User: An arginine on the first helix stands out at this site on Cx9C motif-containing protein 4, mitochondrial, from Helotiales, shown here possibly as a single domain.

Target: MLKRQRIQACLGKNSYQESKCQAQIDALYECCNSFYARNGDEAKSVCCPQASLLRLKMKQRAEESSKR

Starting nanobody: QVQLVESGGGSVQAGGSLRLSCVASGDTFSIFEVGWFRQAPGKEREGVAALIVSDGRTYYADSVKGRFTVSLDNAKNTVYLQMNSLKPEDTALYYCAASVEDSGIYGLESSMDYWGQGTQVTVSA

Predicted complex (target, then binder):
Amino acid sequence: MLKRQRIQACLGKNSYQESKCQAQIDALYECCNSFYARNGDEAKSVCCPQASLLRLKMKQRAEESSKR
Amino acid sequence: QVQLVESGGGSVQAGGSLRLSCVASGDTFSIFEVGWFRQAPGKEREGVAALIVSDGRTYYADSVKGRFTVSLDNAKNTVYLQMNSLKPEDTALYYCAASVEDSGIYGLESSMDYWGQGTQVTVSA
């Protein structure tokens, strides 16, 4: 929950340049991934996207980093 | 499929105002988030504002807070960007974009599924 708020503050400060907030974004997604690994994909957390969307976003971010 | 069309761009003097429109058509009920982005020549595209359709929450880049307002007219499937107190630094090609899923982080260029063609805003000193 607080990680999401910190990310939105970082983005606002940096004109929504994801690269300047990448560590905070990745930390949230890793935390959410661990949540689903412990609790199953059907578990719910107000701080996390659904498990399938989370995996898609993590894959997309990894692919974009590789294209640089 | 969602189509987005921007309009309302133009030239104004510093201190002036413009209102951009982003009209959505197609599968508009699937839209979760609408964002405004801008790109000046030779610069990376940057996020300006975002609106969450379901509850009206808004997010702004710090550089435009207090000057720009994003709003939604659901009846017209239109999102507006009201730009006041314009500065030469606001000169850019402005895009609207839409996401159909809640990624948990808002205003991200990488989360957007559909993009408009862009409308030019030019602010002279």
């Amino acid at each position: 929950m607080l990680k999401r708020q910190r990310i939105q503050a970082c983005l606002g400060k940096n004109s929504y340049q994801e690269s300047k907030c990448q560590a905070q974004i990745d930390a949230l997604y890793e935390c959410c991934n661990s949540f689903y690994a412990r609790n199953g994909d059907e578990a719910k957390s107000v701080c996390c996207p659904q498990a399938s969307l989370l995996r898609l976003k993590m894959k997309q971010r990894a692919e974009e980093s590789s294209k640089r | 499929q969602v189509q987005l069309v921007e309009s309302g761009g133009g030239s104004v003097q510093a201190g002036g105002s413009l209102r951009l429109s982003c009209v959505a058509s197609g599968d508009t009920f699937s839209i979760f988030e609408v964002g405004w982005f801008r790109q000046a020549p030779g610069k990376e595209r940057e996020g300006v504002a975002a609106l969450i359709v379901s509850d009206g929450r808004t997010y702004y880049a710090d550089s435009v807070k207090g000057r720009f307002t994003v709003s939604l007219d659901n009846a017209k499937n239109t999102v507006y960007l009201q730009m006041n107190s314009l500065k030469p630094e606001d000169t850019a090609l402005y895009y609207c974009a839409a996401s159909v899923e809640d990624s948990g982080i808002y205003g991200l260029e990488s989360s957007m599924d559909y993009w408009g063609q862009g409308t030019q805003v030019t602010v002279s000193a």

With each chain numbered sequentially, how do they meet?

Model: That arginine, R4, hydrogen-bonds to G104 and Y106 in the nanobody's CDR3. This loop also sets I105 against the target's I7, I25, L28 and Y29, while framework residues meet the target's G12, K13 and S15. All structures and binding effects here are computed predictions, and none is measured. Each design is compared with the parent, the best so far.

User: In CDR3, S111 only grazes the target's K57. What does S111->D do?

Model: The modelled interface improves, and this becomes the parent. D111 forms a salt bridge with K57, the likely source of the gain, and the binder's S103 adds a backbone hydrogen bond to the target's Y29.

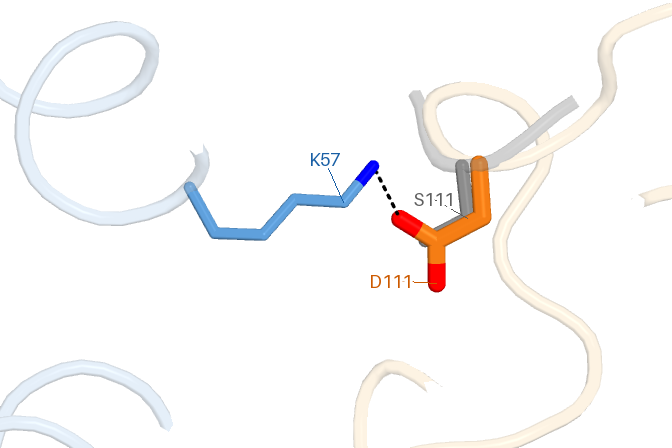
S111->D beside K57, with the old side chain gray, the new one orange and target residues blue. These views use one predicted model apiece and draw its polar contacts as dashes; the text follows the consensus of the predictions, so the two can differ.

User: What about G107->Q, where the CDR3 glycine brushes the target's Y16?

Model: It ranks far lower, with no reliable binding arrangement. The loop may need glycine's flexibility or lack room for a side chain.

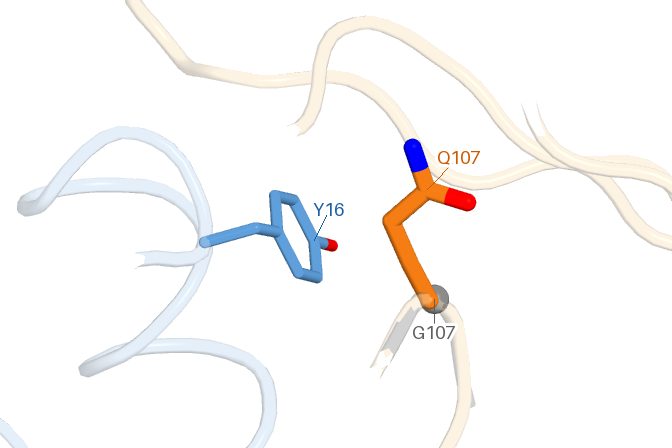
G107->Q near the target's Y16.

User: Suppose S103->T comes with Y106->L. Besides S103's bond to Y29, the parent has Y106 touching and hydrogen-bonding to the target's R4 and Q8.

Model: The pair is predicted to be deleterious. T103 keeps its bond and reaches the target's K57, but L106 retains only the backbone bond to Q8, and the binder's Y59 loses Q8. Leucine may suit these polar neighbours poorly, though neither replacement is isolated.

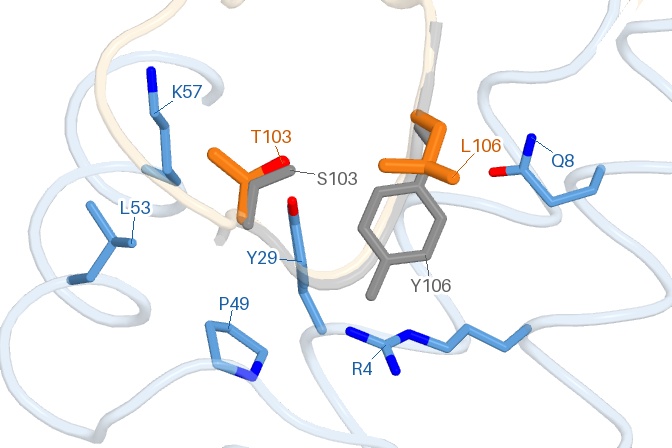
Y106->L and S103->T with the target's R4, Q8, Y29 and K57.

User: And G104->S with I105->M? G104 now skims the target's R4 and P49, while I105 lies in its hydrophobic patch.

Model: This design is far less likely to bind, by the model, and finds no dependable placement. Flexible methionine might fit the patch less well than branched isoleucine, but serine could also be responsible.

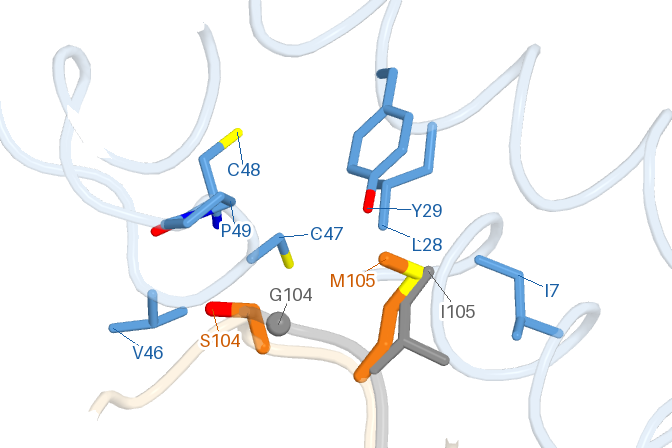
I105->M and G104->S among the target's I7, L28, Y29 and P49.

User: Take G104->M, at that same lightly touching glycine, with D113->N, a CDR3 position without lasting target contact.

Model: The modelled interface improves greatly, and both replacements carry forward. M104 lies against the target's R4, C47, C48 and P49 and bonds to R4 through the backbone, although the binder's Y106 loses some R4 contact. N113 stays clear of the target. Methionine plausibly fills space that glycine leaves empty, but the pair shares the credit.

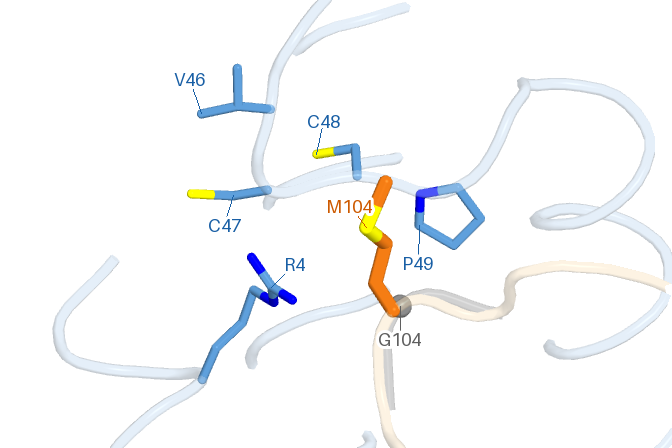
G104->M beside the target's R4, C47, C48 and P49.

User: In CDR2, Y59 rests against the target's Q8. How does Y59->F fare?

Model: It is predicted to be neutral, so the parent stays. F59 only brushes the target's Q8 and Y16, suggesting that the tyrosine hydroxyl contributes little.

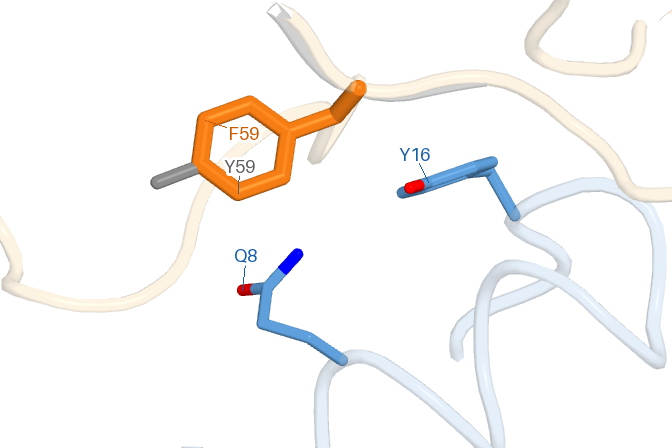
Y59->F near the target's Q8 and Y16.

User: What if Y59->V accompanies D111->E, changing both the Q8 contact and the salt bridge to K57?

Model: The design ranks far lower. V59 touches the target's Y16 instead, and E111 still bridges to K57. The binder's S103 loses its bond to Y29, and Y106 loses some contact with Q8. Either the missing ring or the longer acid could be shifting CDR3.

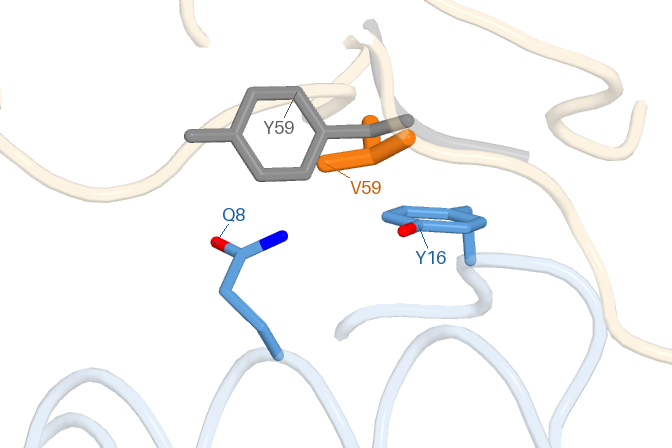
Y59->V near the target's Q8 and Y16.

User: Y106 hydrogen-bonds to the target's R4 and Q8 and leans on Q8. What happens with Y106->N?

Model: The ranking is essentially unchanged, and the parent is kept. N106 holds only the backbone bond to Q8. Elsewhere, the binder's S110 gains a backbone bond to the target's K57, while the binder's A61 loses the target's Y16. The ring seems dispensable when a polar group replaces it.

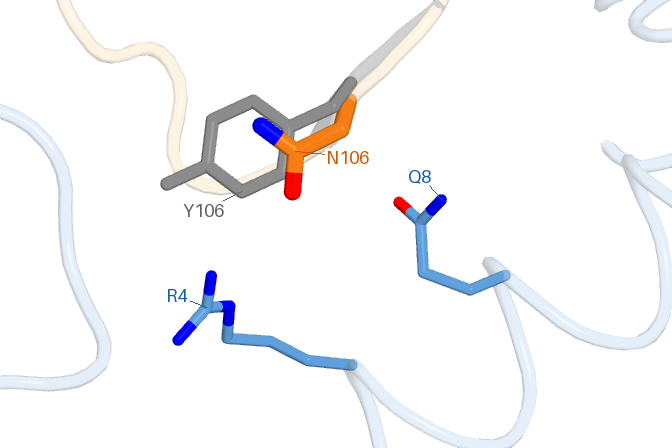
Y106->N beside the target's R4 and Q8.

User: Consider Y59->W, again at the Q8 contact, with S110->T. In CDR3, S110 grips the target's E18 through backbone and side-chain hydrogen bonds.

Model: The modelled interface deteriorates. W59 still meets Q8, while T110 touches E18 and keeps the side-chain bond but loses the backbone one. Threonine's methyl may disturb that geometry, though tryptophan's bulk could contribute.

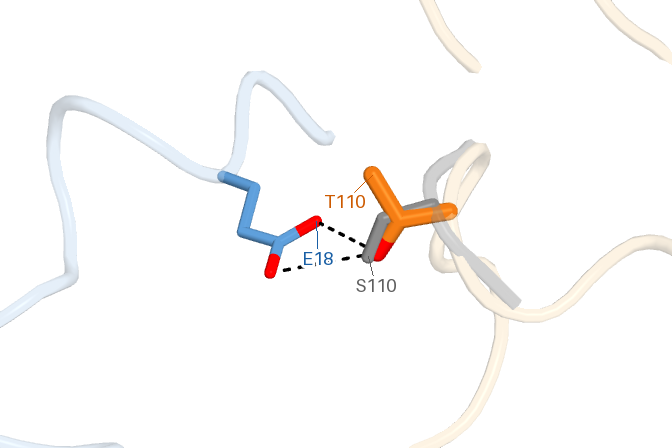
S110->T beside the target's E18.

User: I105 nestles among the target's I7, I25, L28 and Y29. What does I105->F bring?

Model: It is predicted to be strongly deleterious. F105 touches all four and the target's R4 too, while the binder's S110 trades its backbone bond to E18 for one to K57. The ring may be too bulky, displacing the loop despite the added contact.

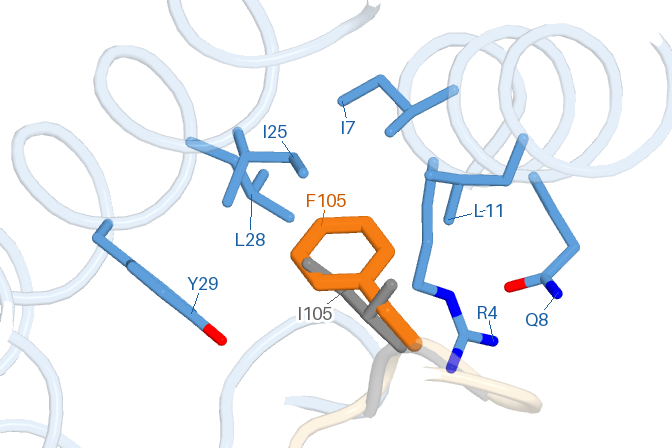
I105->F among the target's R4, I7, I25, L28 and Y29.

User: How about E101->D with M104->G? In CDR3, E101 touches the target's L53, and M104 covers R4 and C47 through P49.

Model: Binding becomes far less likely, by the model. D101 keeps L53, but G104 scarcely reaches R4, and the binder's A61 loses Y16. With N113 still present, this supports a role for methionine, although E101->D clouds the comparison.

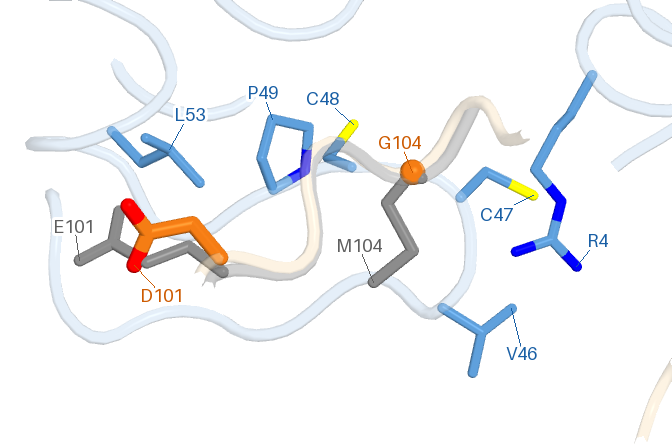
M104->G and E101->D with the target's R4, C47, C48, P49 and L53.

User: And D102->G plus S110->D? D102 in CDR3 skims the target's P49 and L53, while S110 has its two bonds to E18.

Model: The result ranks far lower, and the model cannot place it with confidence. Aspartate could repel the target's acidic E18, and glycine could loosen the loop.

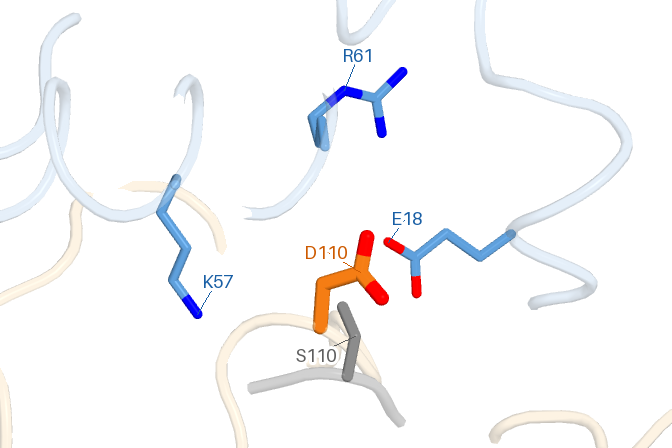
S110->D with the target's E18, K57 and R61.

User: What about M104->D, where methionine lies against the target's R4, C47, C48 and P49?

Model: The modelled interface deteriorates sharply. Yet D104 keeps those neighbours and adds a salt bridge to R4. Shielding a charge from water against the cysteines and proline probably costs more than the bridge returns.

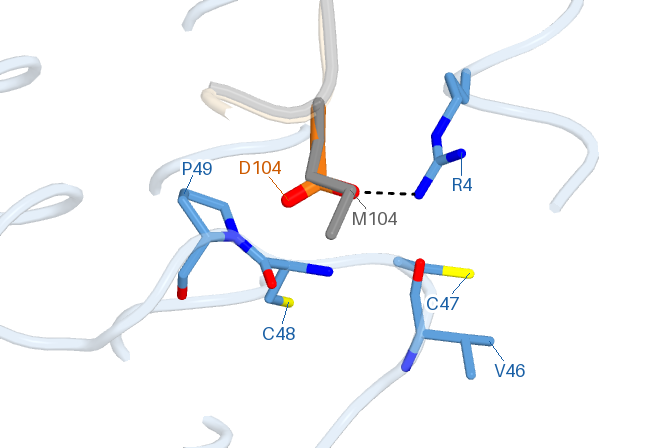
M104->D beside the target's R4, C47, C48 and P49.

User: Suppose D102->I joins S103->D, changing the light touch on the target's P49 and L53 and the residue bonded to Y29.

Model: Together they are predicted to be strongly deleterious. I102 remains marginal. D103 bonds to Y29 through its side chain instead of the backbone and touches L53. The binder's E109 and S110 gain bonds to the target's E18 and K57, respectively, suggesting a shifted loop. A charge beside leucine may be costly, but neither replacement is isolated.

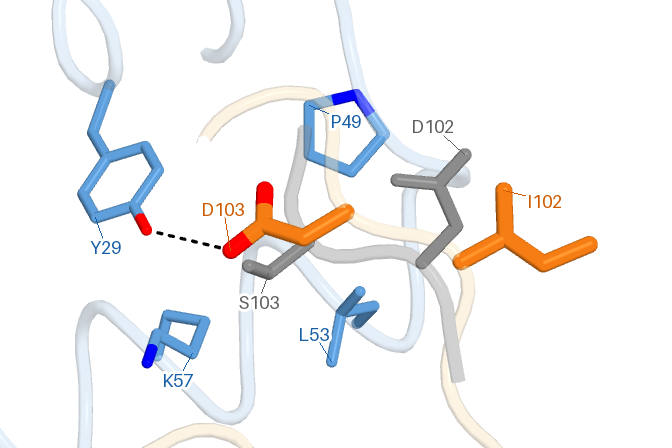
S103->D and D102->I near the target's Y29, P49 and L53.

User: How does Y106->N, at the R4 and Q8 contact, behave alongside E109->H? E109 in CDR3 just grazes the target's E18.

Model: This design ranks far lower and yields no trustworthy complex. Since Y106->N alone is neutral, suspicion falls on E109->H or the combination. The glutamate's slight contact does not explain why.

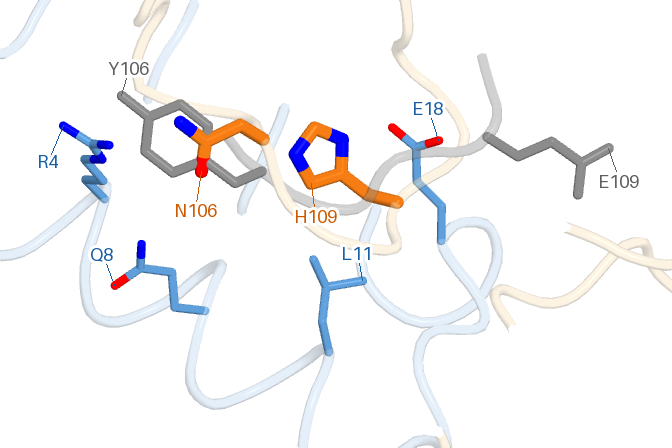
Y106->N and E109->H with the target's R4, Q8 and E18.

User: What of S103->T with Y106->E? The parent still uses these positions to bond to the target's Y29, R4 and Q8.

Model: The pair is predicted to be beneficial and becomes the parent. E106 forms a salt bridge with R4 and both backbone and side-chain bonds to Q8. T103 keeps Y29 and touches K57, while the binder's L108 gains the target's I25. Threonine brings the same contacts in the lower-ranking pairing with Y106->L, so glutamate's fit to its polar neighbours is the likelier cause, though those designs have different parents.

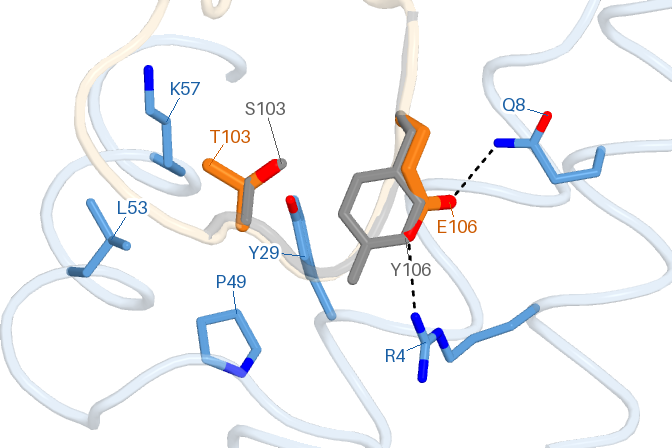
Y106->E and S103->T with the target's R4, Q8, Y29 and K57.

User: In CDR3, L108 now touches the target's L11, E18 and I25, and S110 still bonds to E18. What do L108->N and S110->N do together?

Model: They make binding far less likely, by the model, leaving the placement uncertain. Asparagine is probably a poor partner for L11 and I25, and it may also spoil serine's bonding geometry.

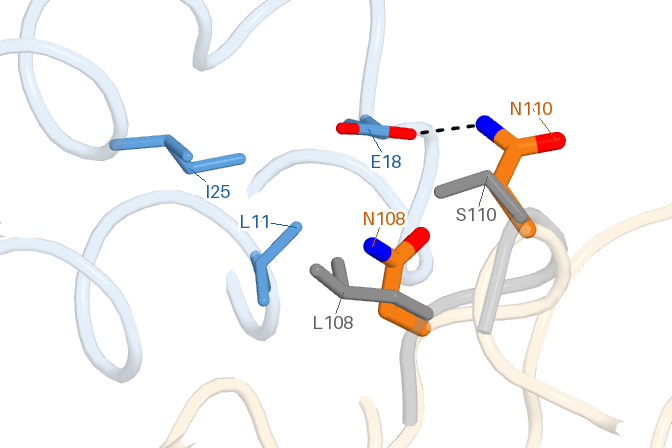
L108->N and S110->N near the target's L11, E18 and I25.

User: And I105->L, within the patch formed by the target's I7, I25, L28 and Y29?

Model: It ranks far lower. L105 meets the same four residues, but its binder neighbours slip: M104 loses some R4 contact, E106 its backbone bond to Q8, and L108 its hold on I25. New backbone bonds from the binder's E109 and S110 do not compensate. Isoleucine's branching, beyond its hydrophobicity, appears to seat the loop.

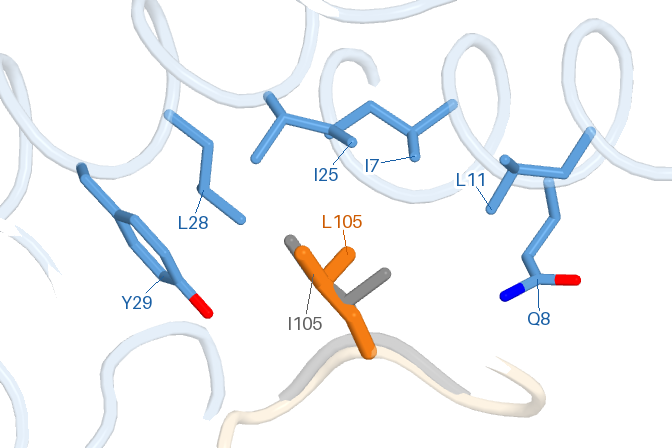
I105->L among the target's I7, I25, L28 and Y29.

User: What happens with E101->M and L108->A? E101 touches the target's L53, and L108 spans L11, E18 and I25.

Model: The modelled interface deteriorates greatly. M101 keeps L53, but A108 reaches only E18, and the binder's I105 loses the target's L28. Lost hydrophobic cover is a plausible cause, though E101->M may contribute.

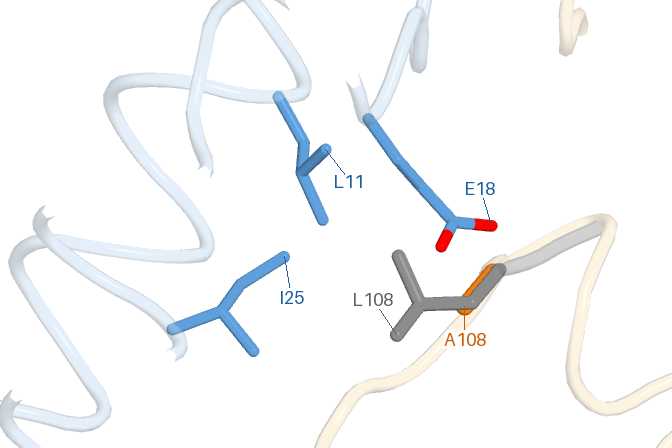
L108->A near the target's L11, E18 and I25.

User: Which design is best overall?

Model: The one carrying S103->T, G104->M, Y106->E, S111->D and D113->N. It ranks far higher than the start, with a confidently predicted interface, although the binder's R57 sits near the like-charged R4 of the target.

Its sequence: QVQLVESGGGSVQAGGSLRLSCVASGDTFSIFEVGWFRQAPGKEREGVAALIVSDGRTYYADSVKGRFTVSLDNAKNTVYLQMNSLKPEDTALYYCAASVEDTMIEGLESDMNYWGQGTQVTVSA

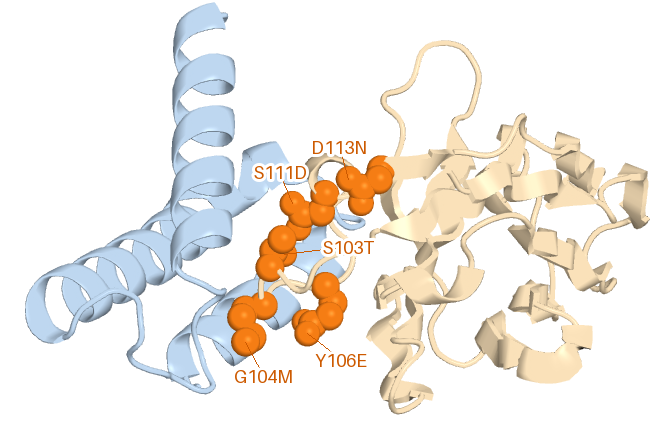
The whole final complex, with the target pale blue, the binder pale orange and side chains that differ from the start as orange spheres.

User: What does this target want from a binder?

Model: The predictions favor a hydrophobic CDR3 centre with precisely placed polar partners. Isoleucine at 105 fits the target's I7, I25, L28 and Y29, methionine at 104 covers C47 through P49, and leucine at 108 appears to suit L11 and I25. Glutamate at 106 pairs with R4 and Q8, and aspartate at 111 with K57. The preferred design also keeps glycine at 107, serine at 110 for E18, a small hydroxyl-bearing residue at 103 beside Y29, and an aromatic ring at 59.

The predictions disfavor leucine or phenylalanine at 105, aspartate at 104 and glutamine at 107. Paired replacements also caution against shrinking 108 or altering 109 and 110. An extra contact or salt bridge seems to help only when the side chain suits its surroundings and leaves the loop seated.